A tryptophan marked the site on this target, lipoprotein BUG3 from Streptococcus. It lay in a strand that ran on into a glycine-rich loop, and the starting binder, a nanobody, set its CDR3 alongside that strand.

Target sequence: MVTPSTTKEDKEATKQKQITYLKEHEQEIVDFVKSKNSKIASIQVNWSDIRWGEAGNGTPQGGGEIIELYGGFNHIENSGWNVTIEIVNEMPDLKTMMLSNGFGVGGEVFE

Starting nanobody: EVQLVESGGGLVQAGGSLRLSCAASGFTSSPDQWTWYRQAPGKEREWVAAINSGGIATYADSVKGRFTISRDNSKNTVYLQMNSLKPEDTAVYYCNVMYIISRYYSVHYWGQGTQVTVSS

Predicted complex (target, then binder):
Amino acid sequence: MVTPSTTKEDKEATKQKQITYLKEHEQEIVDFVKSKNSKIASIQVNWSDIRWGEAGNGTPQGGGEIIELYGGFNHIENSGWNVTIEIVNEMPDLKTMMLSNGFGVGGEVFE
Amino acid sequence: EVQLVESGGGLVQAGGSLRLSCAASGFTSSPDQWTWYRQAPGKEREWVAAINSGGIATYADSVKGRFTISRDNSKNTVYLQMNSLKPEDTAVYYCNVMYIISRYYSVHYWGQGTQVTVSS
Repeated sequence: MVTPSTTKEDKEATKQKQITYLKEHEQEIVDFVKSKNSKIASIQVNWSDIRWGEAGNGTPQGGGEIIELYGGFNHIENSGWNVTIEIVNEMPDLKTMMLSNGFGVGGEVFE
Repeated sequence: EVQLVESGGGLVQAGGSLRLSCAASGFTSSPDQWTWYRQAPGKEREWVAAINSGGIATYADSVKGRFTISRDNSKNTVYLQMNSLKPEDTAVYYCNVMYIISRYYSVHYWGQGTQVTVSS
């Protein structure tokens, strides 16, 4: 019988590797998000608000697991953006990064 | 099981219009967000428009003023009205829905896509 405790510890270690990788590539993420709206001068990534997810019926590209990142912009309180990044071979594939929604402040559309 | 059925694609002349639909079935509640993406051959998948459960719609710069996303909660259906179509709008259009499972976990579902071809 395989011990269940190693499965939980393995998943947490993998998530930490994924977070570390994303932090190391923060500038690429920032540049991508800024490119989507000319009024955005700065991006703040919220590293405390990371969401893991999956495609329940797969994706058009064949991927199944994703990471969602959230943050603000222009140092505006309650500003928001988010991106979705597919996980390939247990690591985020930044070439798959997509804006998931537009930009907002306090529930109102920014721009 | 959850199913997304896209429809409304086809061949249209530049300057024309198409209305895409995406119907979600197989669950008891409406999605938290609907998103349209598109992908042309040899290019990366591109976000086009999104609408959330509160009815707030957002658009990519390349389609603002030409495309309108809307939803019908009673039919669990989202629409993309595409006006003033251009050859560069040619792509397979994909519908994505998101369901929030918890604060830190979500599930997305994808349609199989519907082809839009805009001839010059």

All structures and outcomes here were calculated, and none came from an experiment. Residues are numbered sequentially along each chain, without an antibody numbering scheme.

At the start, CDR3 paired backbone to backbone with that tryptophan, the target's Trp52, and with its Glu54 and Gly56. CDR1, CDR2 and the framework met a second target stretch, from Met98 to Gly102. Each new design was made from the best so far, called the working design, and compared with it.

## Design 1: Y109K

The binder's Tyr109, in CDR3, rested against the target's Gly56 and Asn57. With lysine in its place, computed binding went down. No reliable pose emerged, so the new contacts were unknown. Glycine leaves the backbone exposed, and a flat ring probably covered it better than a flexible, charged chain could.

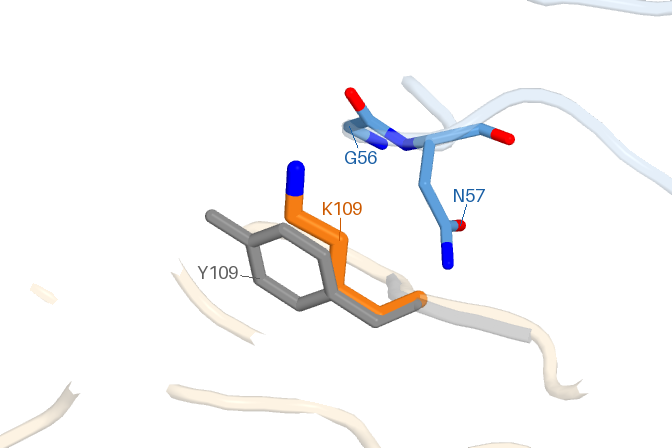
Y109K laid onto the earlier pose near Gly56 and Asn57, with the old side chain gray, the new one orange and target residues blue. Each close-up shows one of several predicted models, with close polar atoms joined by dashes; the discussion ignores those that don't recur across predictions.

## Design 2: S106E

Ser106 of CDR3 formed backbone hydrogen bonds with the target's Trp52 and Glu54, and also hydrogen-bonded to its Glu68. The calculation disfavored glutamate here and could not place the binder with confidence. A longer, negative side chain may have crowded the paired strands and repelled Glu68.

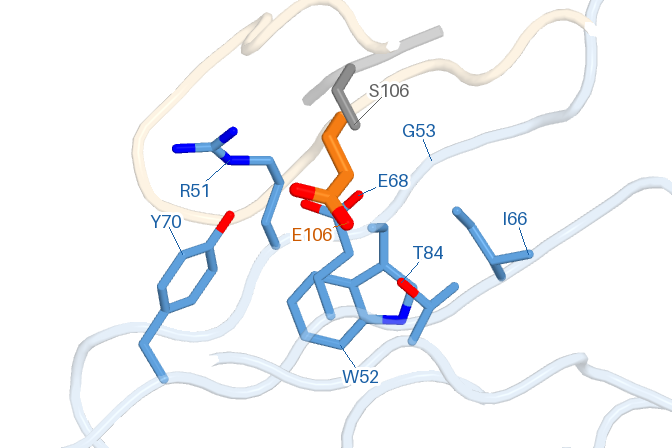
S106E overlaid on the earlier pose, with target residues including Arg51, Trp52 and Glu68.

## Design 3: T58A

In CDR2, Thr58 hydrogen-bonded to the target's Asn101 and the backbone of Gly102, and leaned on Gly102 and Val109. Swapping it for alanine was expected to hurt. The pose became uncertain, plausibly because a lone methyl group offered this loop no hydrogen bond.

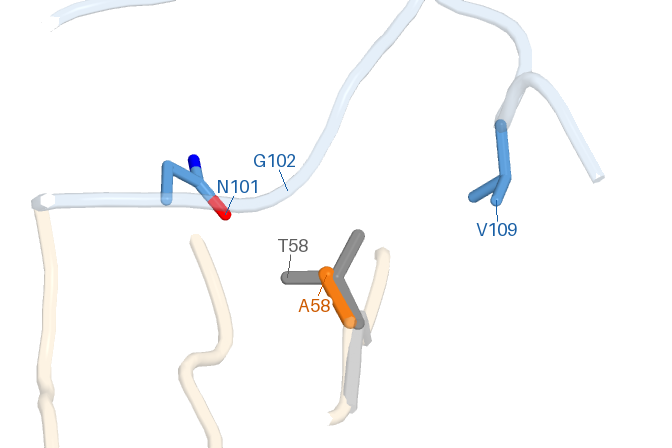
T58A overlaid on the earlier pose beside the target's Asn101, Gly102 and Val109.

## Design 4: T58N

The same threonine, with its bonds to the target's Asn101 and Gly102, was changed to asparagine. Computed binding went up sharply. Asn58 still lay against the target's Gly102 and Val109, but traded the old hydrogen bonds for one to the backbone of Phe103. Elsewhere, the binder's Ile100 came into contact with the target's Arg51.

An amide reaches farther than threonine's hydroxyl, and it probably suited the loop's backbone better. This became the working design.

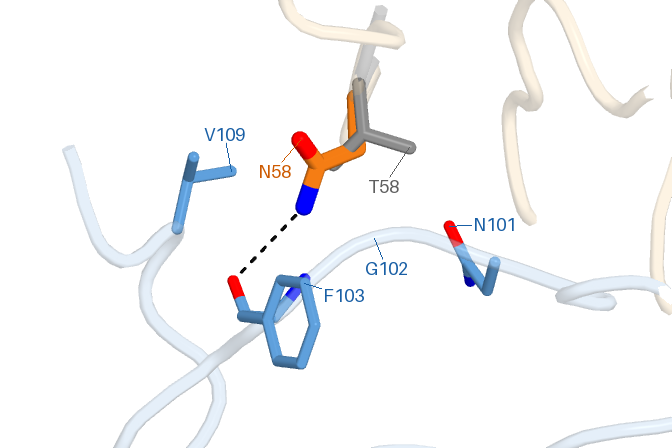
T58N with the target's Asn101, Gly102, Phe103 and Val109.

## Design 5: Y104F and S106A

Each of these CDR3 swaps removed a hydroxyl. Tyr104 had paired with the backbone of the target's Trp52. Ser106 had paired with Trp52 and Glu54, bonded to Glu68 and by now also touched Arg51.

Together the swaps were strongly disfavored by the calculation, and no dependable pose was found. Backbone pairing remained chemically possible, so the hydroxyls may have mattered, but the loss could not be assigned to either swap.

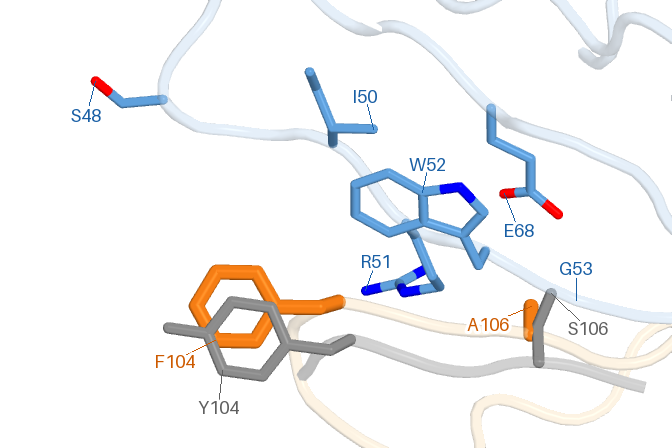
Y104F and S106A overlaid on the earlier pose, with target residues including Arg51, Trp52 and Glu68.

## Design 6: Y109S

Serine replaced the CDR3 tyrosine that covered the target's Gly56 and Asn57. Computed binding went down steeply, and the binder's placement was unresolved. Serine was presumably too small to cover the surface that the ring had.

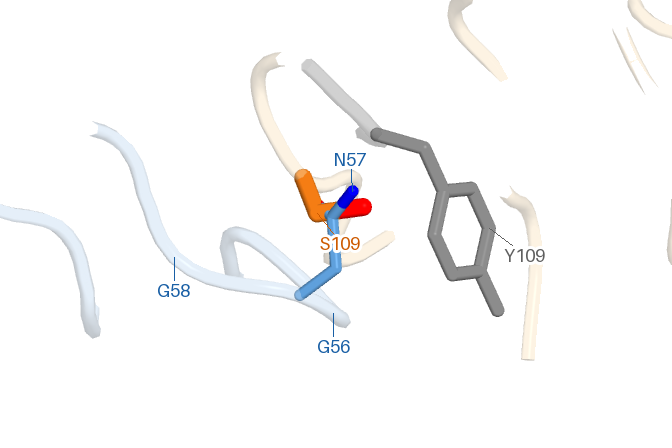
Y109S overlaid on the earlier pose near the target's Gly56, Asn57 and Gly58.

## Design 7: Y109R

Arginine was tried next in place of Tyr109, against the same target glycine and asparagine. This swap was expected to hurt badly, and it yielded no trustworthy pose. Arginine ends in a flat group, but that group is charged and flexibly tethered, which apparently made it a poor substitute for a ring.

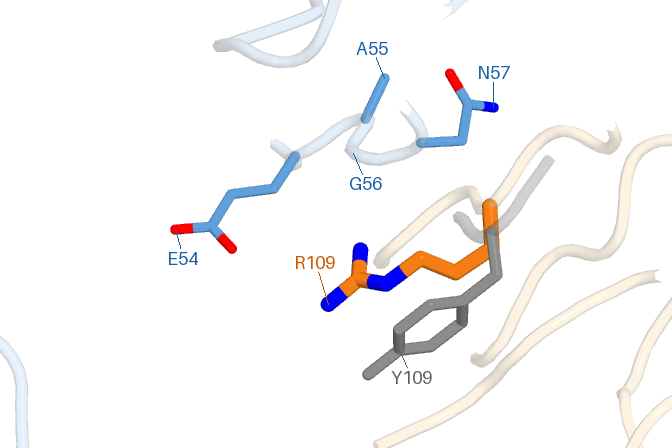
Y109R with the target's Glu54, Ala55, Gly56 and Asn57.

## Design 8: V107D

Val107, in the paired stretch of CDR3, sat against the target's Glu54. The calculation heavily disfavored aspartate there. With no settled pose to inspect, two explanations were plausible: the new carboxylate would repel Glu54, and aspartate supports a strand less well than branched valine.

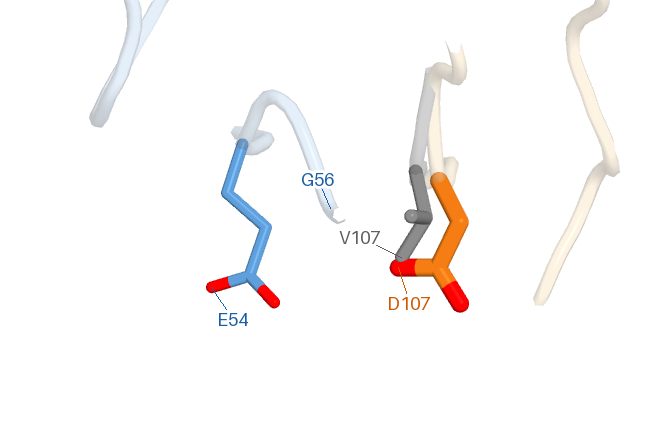
V107D overlaid on the earlier pose beside the target's Glu54 and Gly56.

## Design 9: S102D

Ser102 of CDR3 only grazed the target's Arg51. With aspartate there, computed binding stayed about level. The backbone of Asp102 hydrogen-bonded to Arg51, while the binder's Arg103 lost its own backbone bond to that residue. One bond seemed simply to replace another, and the added charge formed no salt bridge. The swap was not kept.

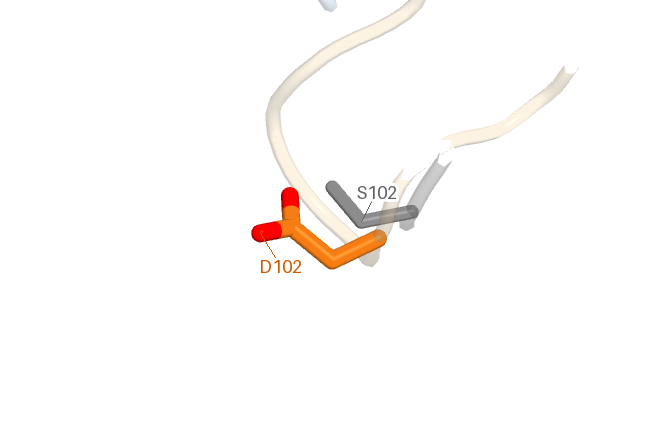
S102D, with no target residue near enough to be drawn.

## Design 10: Y109L

Leucine took the place of Tyr109 over the target's Gly56 and Asn57. The result was a large drop in computed binding. Leu109 scarcely reached either residue, and the binder's neighboring Trp110 lost its backbone hydrogen bond to Asn57.

Hydrophobicity alone was therefore not enough. Taken with lysine, serine and arginine, this suggested that tyrosine's broad ring both covered the loop and helped position the next residue.

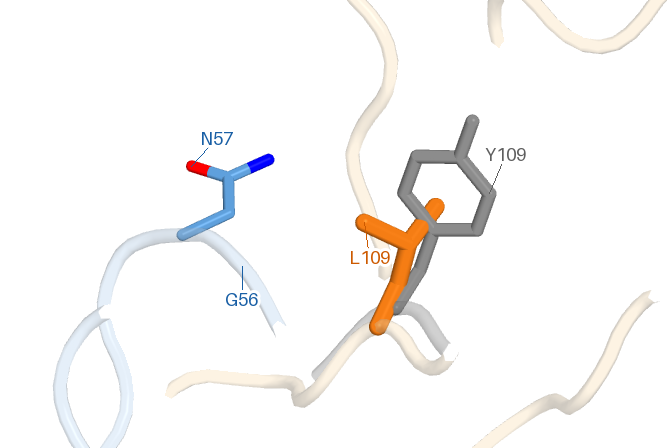
Y109L with the target's Gly56 and Asn57.

## Design 11: Y105E

The binder's Tyr105, in CDR3, lay across the target's Trp52, Gly53 and Glu54 and hydrogen-bonded to Glu54. Glutamate was strongly disfavored by the calculation, which gave no credible pose. The swap removed both the ring and a hydrogen-bond donor, and probably set one negative charge against another.

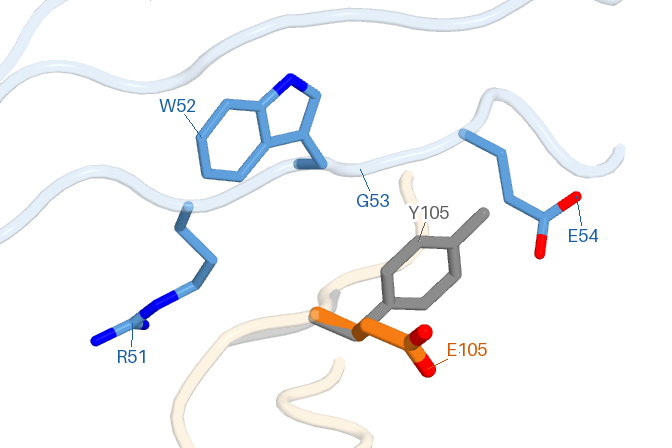
Y105E with the target's Arg51, Trp52, Gly53 and Glu54.

## Design 12: Y105F

Phenylalanine preserved the ring with which Tyr105 covered the target's Trp52 to Glu54, removing only the hydroxyl. Computed binding went down a long way, and the pose was again uncertain. This pointed to the hydroxyl as important, most likely for bonding to Glu54, a role neither replacement could fill.

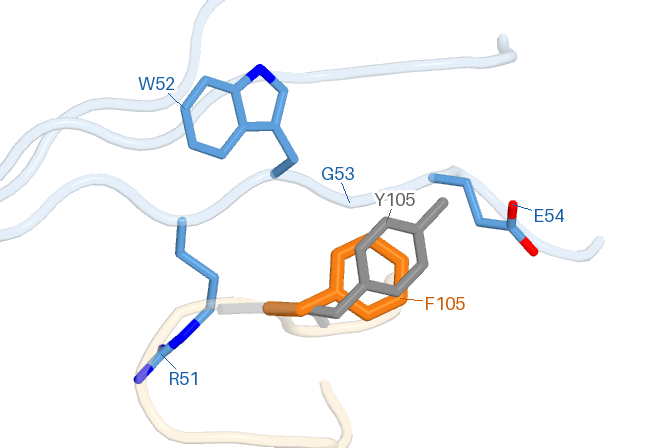
Y105F overlaid on the earlier pose, with the target's Arg51, Trp52, Gly53 and Glu54.

## Design 13: Y104W

Tyr104 of CDR3, whose contact was its backbone pairing with the target's Trp52, became tryptophan. The swap was expected to hurt. Trp104 kept the pairing and added no new contact, so the contacts did not explain the decline.

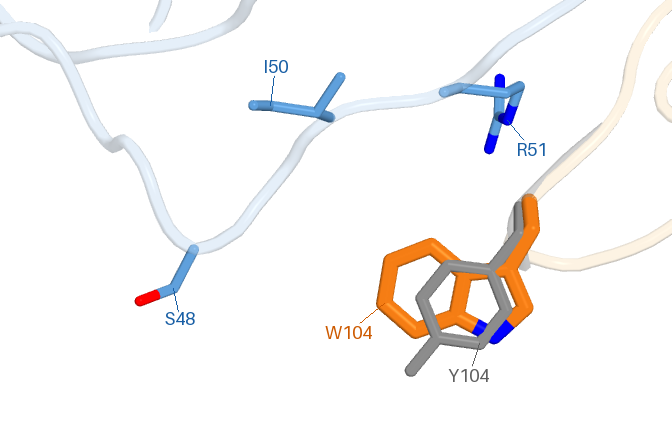
Y104W with the target's Ser48, Ile50 and Arg51.

## Design 14: A50Q and I56W

Two CDR2 residues were enlarged at once. Ala50 had nestled against the target's Asn101, and Ile56 had brushed its Gly107 and Val109. The pair was disfavored by a wide margin, and the calculation left the complex poorly defined. Added bulk may have crowded this loop, though either swap or both could have been responsible.

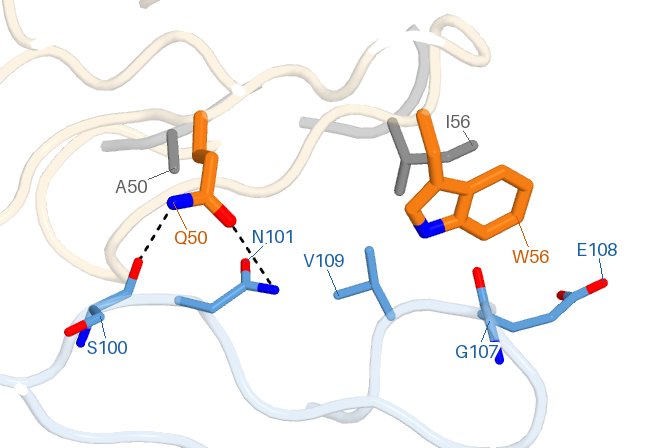
A50Q and I56W, with target residues including Asn101, Gly107 and Val109.

## Design 15: Q33T

Gln33 in CDR1 hydrogen-bonded to the target's Asn101 and to the backbone of Ser100. When it became threonine, computed binding went down. Thr33 made no lasting contact with the target. Although polar, it was probably too short to span the gap that glutamine had bridged.

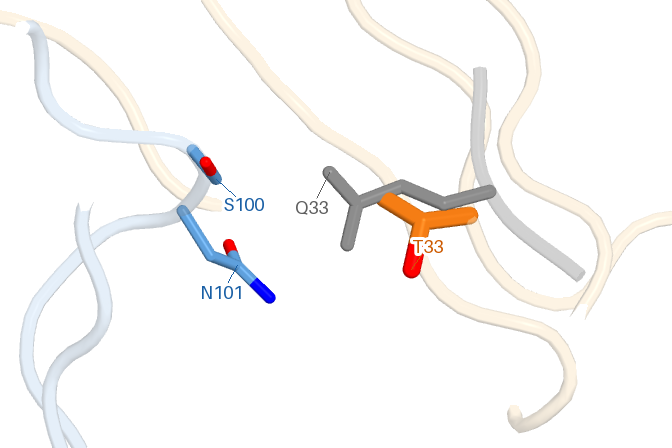
Q33T with the target's Ser100 and Asn101.

## Design 16: S102G

The binder's Ser102, in only glancing contact with the target's Arg51, was changed to glycine. This was expected to hurt severely, and no convincing pose resulted. So slight a contact could not account for the loss. Since aspartate had been tolerated, glycine may instead have loosened CDR3 just ahead of its paired stretch.

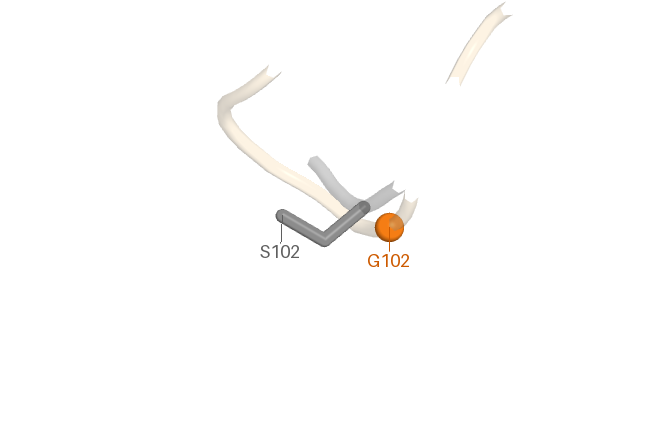
S102G, with no target residue close enough to be shown.

## Design 17: I100D and H108W

Both swaps lay in CDR3. Ile100 had rested on the target's Arg51. His108 had paired with the backbone of the target's Glu54 and Gly56, touched Ile66 and hydrogen-bonded to Glu68.

The calculation favored the combination. Asp100 formed a salt bridge with Arg51. Trp108 kept the backbone pairing and gave up the bond to Glu68, spreading instead over the target's Ile66, Glu68 and Thr84. The binder's Arg45 also met the target's Pro60, while its Arg103 lost a backbone bond to Arg51.

Charge pairing and broader packing were both plausible sources of the gain, but neither swap was tested alone. Both joined Asn58 in the working design.

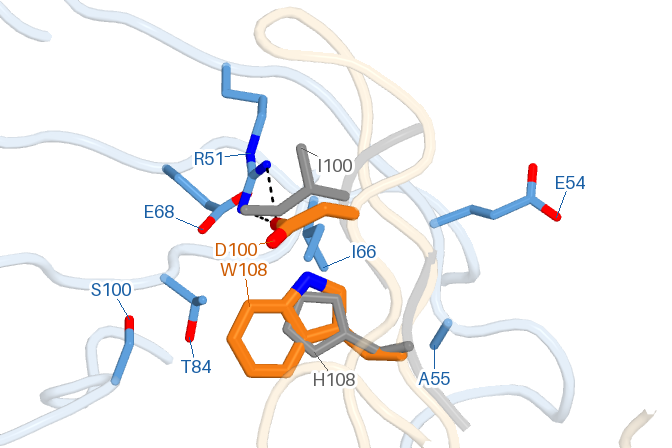
I100D and H108W, with target residues including Arg51, Ile66, Glu68 and Thr84.

## Design 18: M98K

The binder's Met98, at the base of CDR3, hardly reached the target's Arg51. With lysine there, computed binding went up. Lys98 formed a salt bridge with the target's Glu68 and a hydrogen bond to Tyr70, although it also came close to the like-charged Arg51.

Nearby, the binder's Ser106 switched its hydrogen bond from Glu68 to Arg51, its Arg103 regained the backbone bond to Arg51, and Trp108 touched the target's Gly53. The new polar contacts apparently outweighed the repulsion, perhaps helped by the binder's Asp100 offsetting the arginine's charge. The swap was kept.

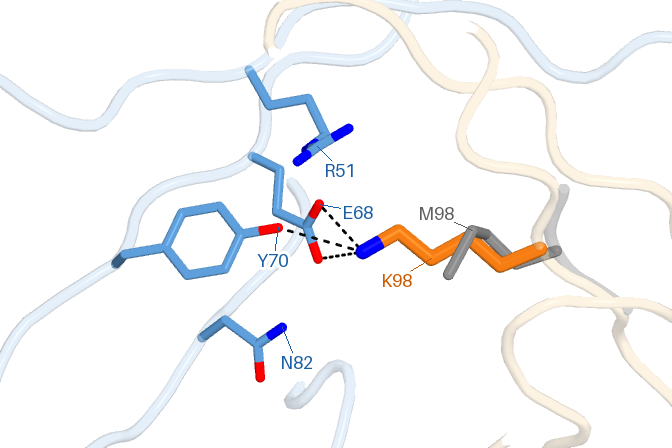
M98K with the target's Arg51, Glu68, Tyr70 and Asn82.

## The best design and what the target favored

Design 18 was the best overall, carrying T58N, M98K, I100D and H108W. Its computed binding was far above that of the start, and its interface was predicted with confidence.

Final nanobody: EVQLVESGGGLVQAGGSLRLSCAASGFTSSPDQWTWYRQAPGKEREWVAAINSGGIANYADSVKGRFTISRDNSKNTVYLQMNSLKPEDTAVYYCNVKYDISRYYSVWYWGQGTQVTVSS

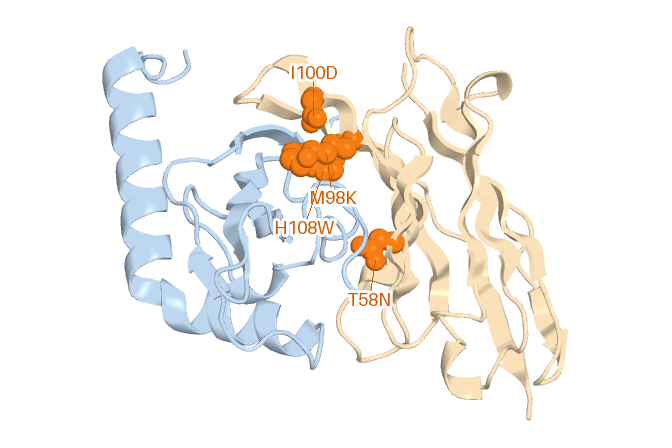
The whole final complex, with the target pale blue, the binder pale orange and the side chains changed from the start as orange spheres.

The predictions favored a CDR3 that paired with the target backbone from Trp52 to Gly56 through binder positions 104, 106 and 108. Along and beside that stretch they preferred tyrosine at 104, tyrosine with its hydroxyl at 105, small polar serine at 106, valine at 107 and tyrosine's ring at 109. Around it, they favored complementary charges: lysine at 98 for the target's Glu68, and aspartate at 100 for its Arg51. That aspartate was supported only jointly with tryptophan at 108, over the target's Ile66 and Thr84.

On the target's second loop, the predictions favored amides long enough to reach the backbone, with glutamine at binder position 33 and asparagine at 58. The framework's Tyr37, Arg45, Trp47 and Trp110 supplied further packing, but were never varied.

The changes expected to hurt were acids at binder positions 105 to 107, near the target's Glu54 and Glu68, nonaromatic residues at 109, tryptophan at 104, glycine at 102, shorter side chains at 33 or 58, and enlarging 50 and 56 together.